# Nanobody replacements against a Uma2 family endonuclease

Target, the Uma2 family endonuclease from Kitasatospora purpeofusca: MSSVVLGLPERSRVEVIGGEFVVAPYPPVVHAAIRSDLHEGLFRAESRDEGFPWQVLQHVGVDLAEVWDGYCPDLVLVSAEVDLLESAEDRYLRPDEISLVAEVTAYPGAHNDRRPVSGKPTKWSGYARSGVPCYLLVDRDPRQPGVTLFGEPNKAEAAYRTLG

Starting nanobody (VHH), numbered sequentially along the chain: QVQLVESGGGMVQPGGSLRLSCAASGFTFSDYYMSWVRRAPGKGPEWVSTINRDGSRTNYADSVKGRFTISRDNAKNTLYLQMNSLKPEDTALYYCAALKLPGYDFHWGQGTQVTVSS

This is the structural model for those sequences.
Amino acid sequence: MSSVVLGLPERSRVEVIGGEFVVAPYPPVVHAAIRSDLHEGLFRAESRDEGFPWQVLQHVGVDLAEVWDGYCPDLVLVSAEVDLLESAEDRYLRPDEISLVAEVTAYPGAHNDRRPVSGKPTKWSGYARSGVPCYLLVDRDPRQPGVTLFGEPNKAEAAYRTLG
Amino acid sequence: QVQLVESGGGMVQPGGSLRLSCAASGFTFSDYYMSWVRRAPGKGPEWVSTINRDGSRTNYADSVKGRFTISRDNAKNTLYLQMNSLKPEDTALYYCAALKLPGYDFHWGQGTQVTVSS
């Protein structure tokens, strides 16, 4: 079935955020370029550091069973010790396998990448409640652009501490 | 071949009830989150309700909360929407949707028309 029949952009991405199906259009080229730059930066760090303990992934699903949500982060670091090559073809990542997620905002829907304002859950709060250790936000809002690293999740408050 | 076929729509007066069904085939139904989405005349799609894989958790849009109930029968590969206390604002084409995480693998049915008018 084509999402065009419903007035949705072709190749739409669908996530479950706060129990809601949230549909995002296919990201623009600039979003993909930023994601690629992040991946390249991590790859260079991996090449320079014999003890680099992570695998860098894109376009993988994360099953957040504790909050009954499902997300597709822009970029994920998974421990190098996780055996991804022998995984089932439709395997989801679990929060306990993840060291860091990165989200690059795009419009519409950038609010789902940020700390909740209205009390409705976002991906930021869902990752924190699930104990994902680090959240890197690349916020492309021209009024308040920035790259923020969040960590030290407080599961009870569904919140991160800003680290930098 | 993946198929989602909605049924149970029709015309009903305000305050009435309808039960929508969505018959699924061509995929492992119990692996999918299921949702109802509606499209009113002249408007874009509006999310209505979601149910997780085993049916243990449900969520609703504020506009339908307390009036609509989503359910699924994984043995029959069928999704349901019980709609009570219907209002003219509920008039729309109702689609069922299936999402297998992660992300881009989702399917829609053709929809069933619900018309609420006096």

All structures and outcomes here were predicted by computation, and none was checked by experiment.

1. The paired CDR3 replacements L101→V and P102→L reduced predicted binding relative to the starting design. Binder L101 had rested against target Y92, and binder P102 against target G61, but the variant could not be placed reliably on the target. A shorter side chain at 101 or the loss of proline's rigidity at 102 may have unsettled the loop, though this round could not separate the two. The starting design remained the current lead.

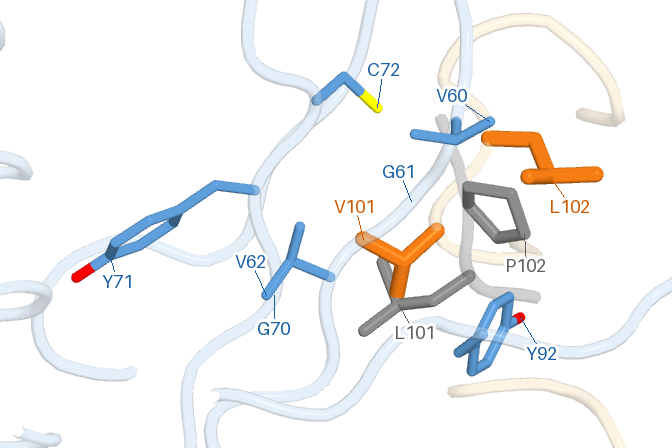
Binder L101→V and P102→L, with old side chains in gray, new ones in orange and target residues, including G61, Y71 and Y92, in blue. Throughout, dashed lines are the polar contacts of just the one model drawn; some don't hold up in repeat predictions, and the text doesn't count them.

2. With L101→F alone, predicted binding was essentially unchanged. The binder's leucine had touched target Y92, and phenylalanine could in principle offer that ring a similar nonpolar surface. The modelled complex was too uncertain to show whether it did, and the replacement was not kept.

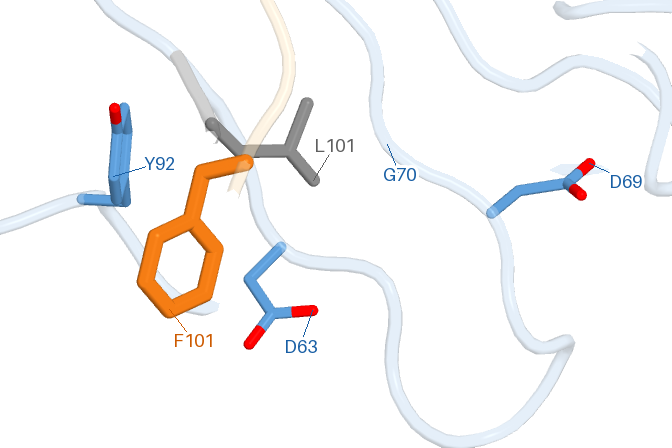
Binder L101→F with target D63, D69, G70 and Y92.

3. Predicted binding was reduced by P102→K. The binder's proline had lain against target G61, and no dependable arrangement emerged for the lysine variant. Glycine leaves its backbone open to close approach, which may suit a compact ring better than a long, flexible, charged side chain. That reading also fitted round 1, and proline stayed.

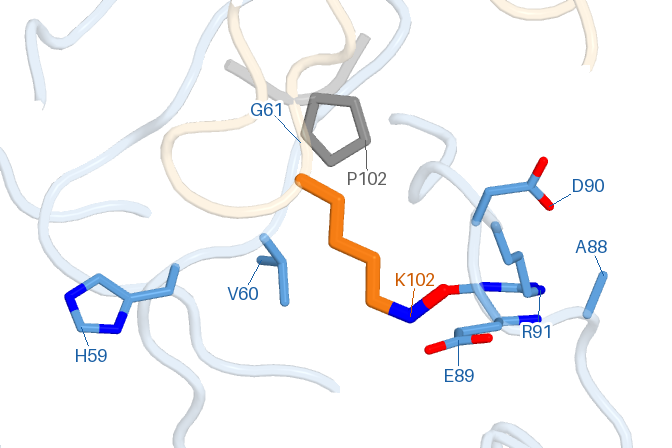
Binder P102→K with target residues including H59, V60, G61 and D90.

4. Y104→N, also in CDR3, left predicted binding about the same. The binder's tyrosine had leaned on target S12 and R13, while the asparagine's contacts could not be assigned with confidence. The outcome hinted that the aromatic ring was not essential, but the current lead retained Y104.

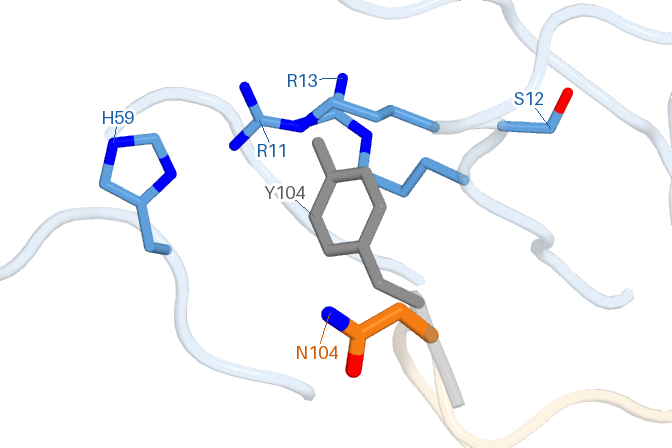
Binder Y104→N with target R11, S12, R13 and H59.

5. The CDR3 replacement K100→R made no appreciable difference to predicted binding. The binder's lysine had packed against target D90 and formed a salt bridge with it. Arginine preserved the bridge without the packing and added a backbone hydrogen bond to target Y92, while binder P45 lost contact with target L8. Either positive side chain appeared able to partner the aspartate, and lysine was retained.

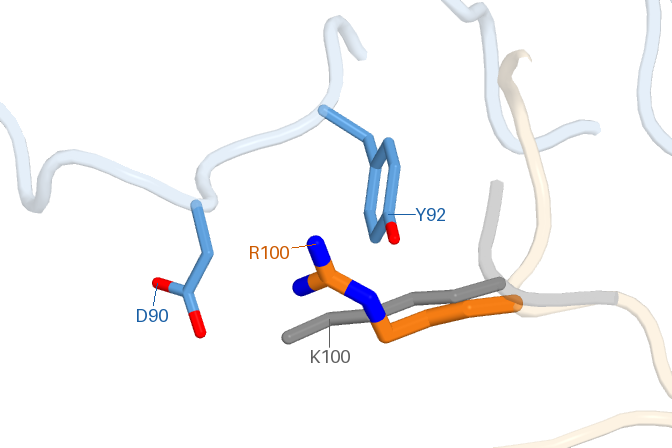
Binder K100→R with target D90 and Y92.

6. Together, Y33→W in CDR1 and S56→N in CDR2 improved predicted binding. Binder Y33 had packed against target V16 and F21, and the larger tryptophan kept that hydrophobic patch while also reaching target W68 and D69. Binder position 56 only grazed target W68, as either serine or asparagine. Elsewhere, binder P45 and W108 lost contact with target L8 and M1, respectively. The broader reach of the indole was a plausible explanation, but the round did not isolate either replacement. Both were carried forward into the current lead.

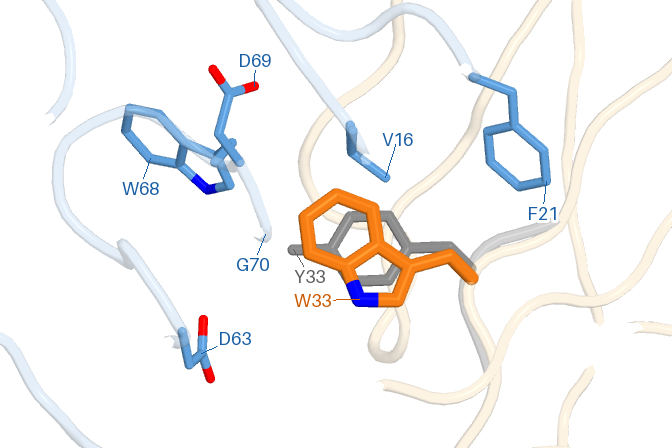
Binder Y33→W with target residues including V16, F21, W68 and D69.

7. R53→W in CDR2 greatly reduced predicted binding. In the current lead, this arginine formed a salt bridge with target D63 and lay against target Y92. The tryptophan variant had no reliable placement. A neutral indole cannot replace the charge pairing, and its rigid bulk may also have fitted poorly, so R53 stayed.

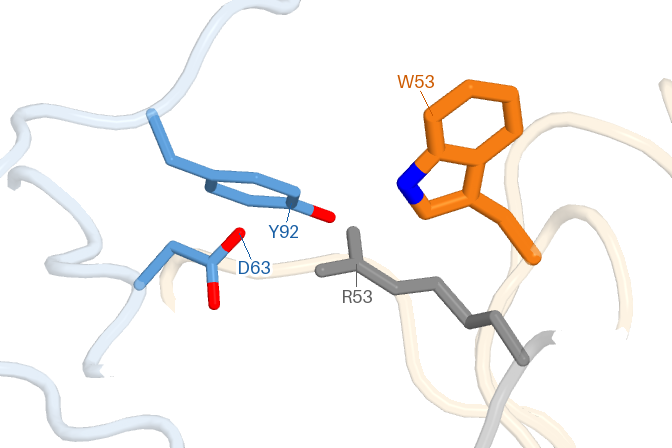
Binder R53→W with target D63 and Y92.

8. Predicted binding was sharply reduced with S35→W in CDR1. The binder's small serine had sat directly against target F21, and the variant gave no trustworthy complex. Although an aromatic partner for phenylalanine can be favorable, there was probably no room for one here, since binder W33, A97 and L99 were already close to the same ring. The replacement was dropped.

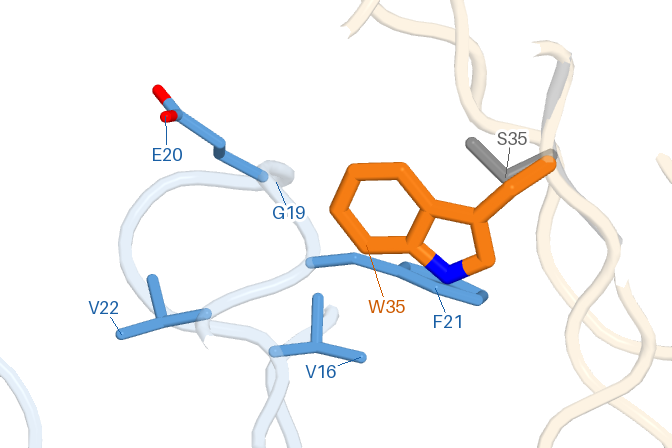
Binder S35→W, laid onto the earlier design's pose, with target V16, G19, E20, F21 and V22.

9. R57→G in CDR2 greatly improved predicted binding. The binder's arginine had packed against target W68, which glycine hardly reached, and the gains appeared elsewhere. Binder W33 acquired contact with target D63 and a hydrogen bond to the backbone of target W68, and the backbone of binder D31 formed a hydrogen bond to target Y92. Binder T50 and W108 gave up contact with target F21 and S3, respectively. Removing the long side chain may have let CDR1 settle more closely onto the target. This variant became the current lead.

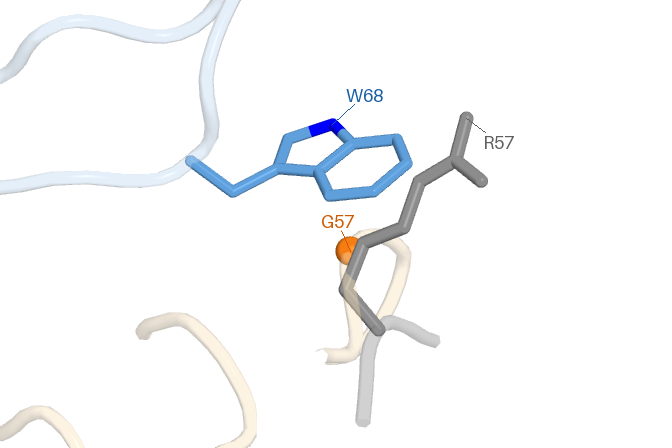
Binder R57→G with target W68.

10. After G57→A, predicted binding was strongly reduced. The binder's glycine had only brushed target W68, and the alanine variant could not be positioned with confidence, so contacts did not explain the loss. Because glycine outperformed both alanine and arginine, the loop may have needed a backbone conformation that glycine adopts easily, or the absence of any side chain. G57 was kept.

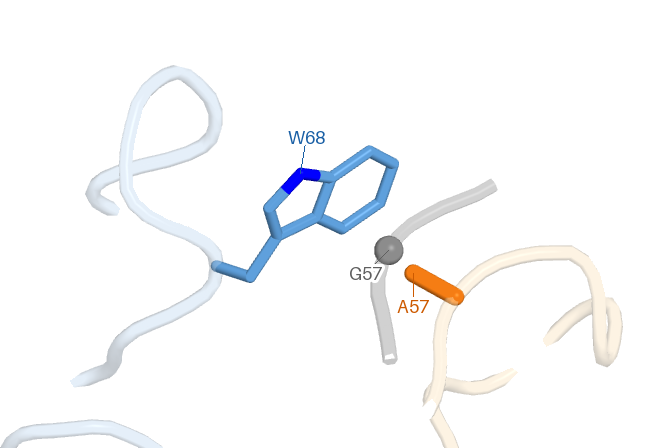
Binder G57→A with target W68.

11. T50→H in CDR2 brought a large reduction in predicted binding. The binder's threonine had touched target G19 and made a hydrogen bond to its backbone, whereas the placement of the histidine variant remained uncertain. Histidine can form hydrogen bonds too, but its larger ring probably could not reproduce the geometry of a short hydroxyl side chain. The current lead stood.

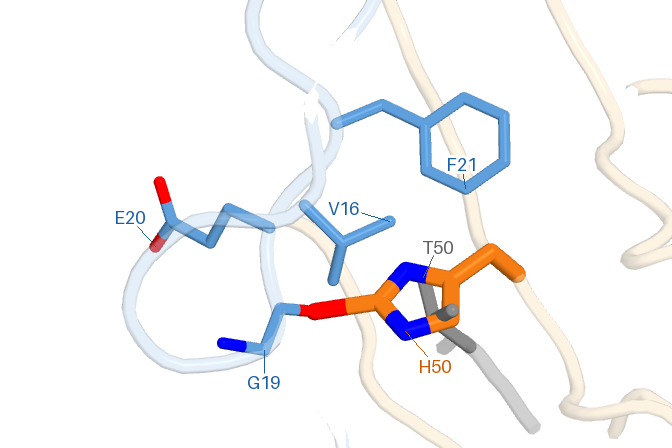
Binder T50→H with target V16, G19, E20 and F21.

12. Predicted binding was improved by S35→G. The binder's serine had pressed against target F21, while glycine made only marginal contact with it. Binder W33 also lost its contact with target F21, and binder T50 its packing against target G19, so added contacts did not account for the gain. Taken with round 8, the order of glycine over serine and serine over tryptophan suggested that the target's phenylalanine needed space here. G35 became part of the current lead.

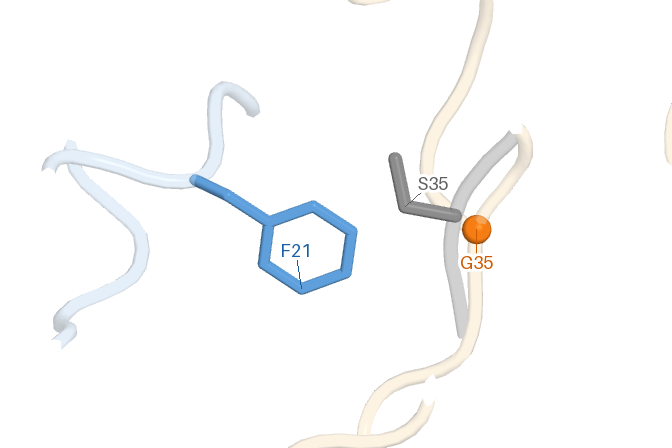
Binder S35→G with target F21.

13. N59→L in CDR2 reduced predicted binding by a wide margin. The binder's asparagine had lain against target G19, and no credible arrangement was found for the leucine variant. The exposed backbone of this target loop may have suited a polar amide better than a branched hydrocarbon, although no hydrogen bond from the asparagine had been identified. N59 was retained.

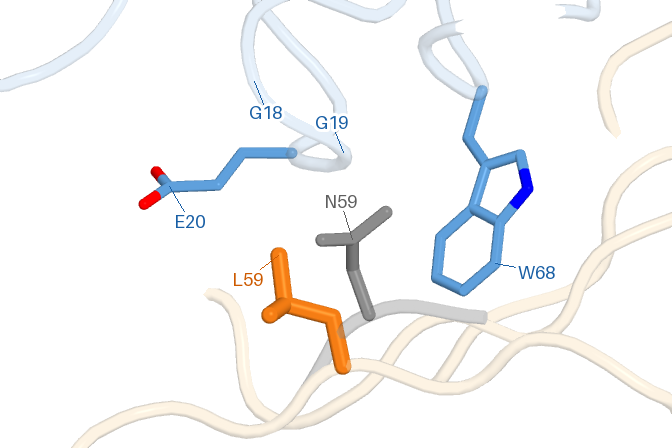
Binder N59→L with target G18, G19, E20 and W68.

14. With T50→L, predicted binding was greatly reduced. In the current lead, the threonine formed a hydrogen bond to the backbone of target G19 and touched target F21. Leucine spread across target V16, G19, E20 and F21 but could not make that bond, and binder P102 lost contact with target V60. Wider nonpolar contact apparently did not compensate for taking a partner away from a polar backbone group. The replacement was discarded.

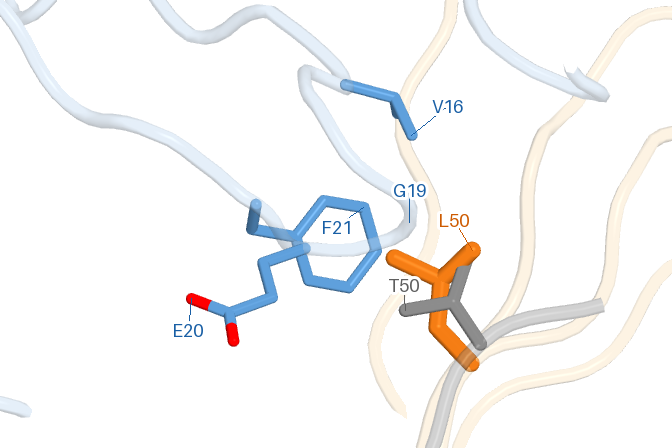
Binder T50→L with target V16, G19, E20 and F21.

15. T50→I also reduced predicted binding severely. Isoleucine, which shares threonine's branching next to the backbone, packed against target V16, G19 and F21, but the hydrogen bond to G19 was again missing. Binder A97 and L101 also lost contact with target F21 and G61, respectively. The results for histidine, leucine and isoleucine all pointed to a need for a small hydroxyl side chain, though size and hydrogen bonding could not be separated because each was larger than threonine. T50 stayed.

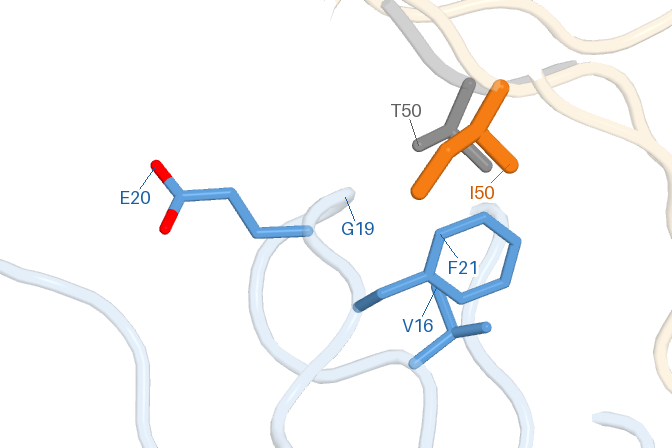
Binder T50→I with target V16, G19, E20 and F21.

16. The reversion W33→Y greatly reduced predicted binding. The binder's tryptophan had spanned target V16, D63, D69, G70 and Y92. Tyrosine kept a hydrogen bond to the backbone of target W68 but packed against target F21 and W68 instead. Binder D31 and R53 lost their links to target Y92, and binder L99 its contact with target E15. New contacts from binder P102 to target G70 and Y71, and a backbone hydrogen bond from binder K100 to target Y92, did not offset the losses. This round isolated the value of tryptophan, at least alongside binder G35 and G57, and suggested that its broad ring helped position its neighbors. W33 was kept.

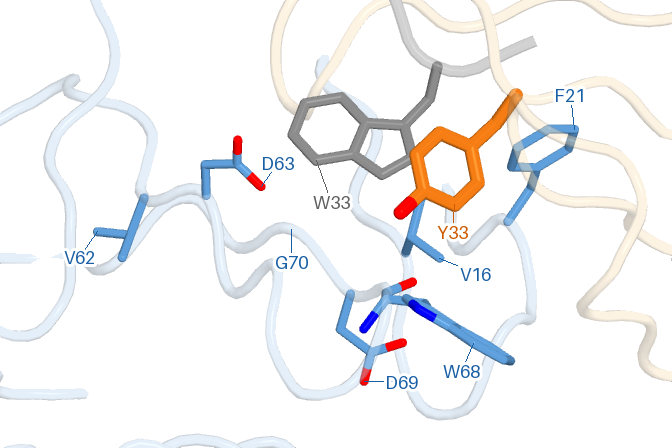
Binder W33→Y with target residues including V16, F21, D63, W68, D69 and G70.

The best design overall came from round 12 and carried Y33→W, S35→G, S56→N and R57→G. Its predicted binding was greatly improved over the start, and its interface was modelled with confidence.

Final nanobody: QVQLVESGGGMVQPGGSLRLSCAASGFTFSDYWMGWVRRAPGKGPEWVSTINRDGNGTNYADSVKGRFTISRDNAKNTLYLQMNSLKPEDTALYYCAALKLPGYDFHWGQGTQVTVSS

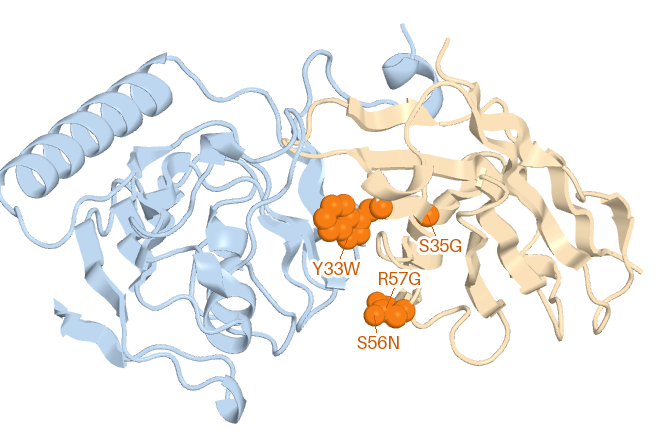
The whole final complex, with the target in pale blue, the binder in pale orange and side chains that differ from the start as orange spheres.

Against this target, the predictions favored a broad aromatic side chain at binder position 33, with tryptophan reaching from target V16 to D63, D69, G70 and Y92. They favored glycine at binder 35 and 57, facing target F21 and W68, where space or backbone freedom seemed to matter more than direct contact. At target G19 they preferred small polar partners, namely binder T50 with its hydrogen bond and binder N59. Positive side chains suited the target's aspartates, with arginine at binder 53 for D63 and either lysine or arginine at binder 100 for D90.

In CDR3, the predictions favored keeping P102, while phenylalanine at 101 and asparagine at 104 appeared tolerated, though their structures were uncertain. The modelled interface also rested on binder L99 and F106 against target V14 and F21, a backbone hydrogen bond between binder G103 and target V14, and binder framework residues R39, P45, Y95 and W108 around target L6. Those positions were never varied, and binder N56 was never tested alone. The predictions argued against added bulk at binder 35 or 57, larger side chains at 50, leucine at 59, tryptophan at 53, and trading a well-placed hydrogen bond for more nonpolar contact.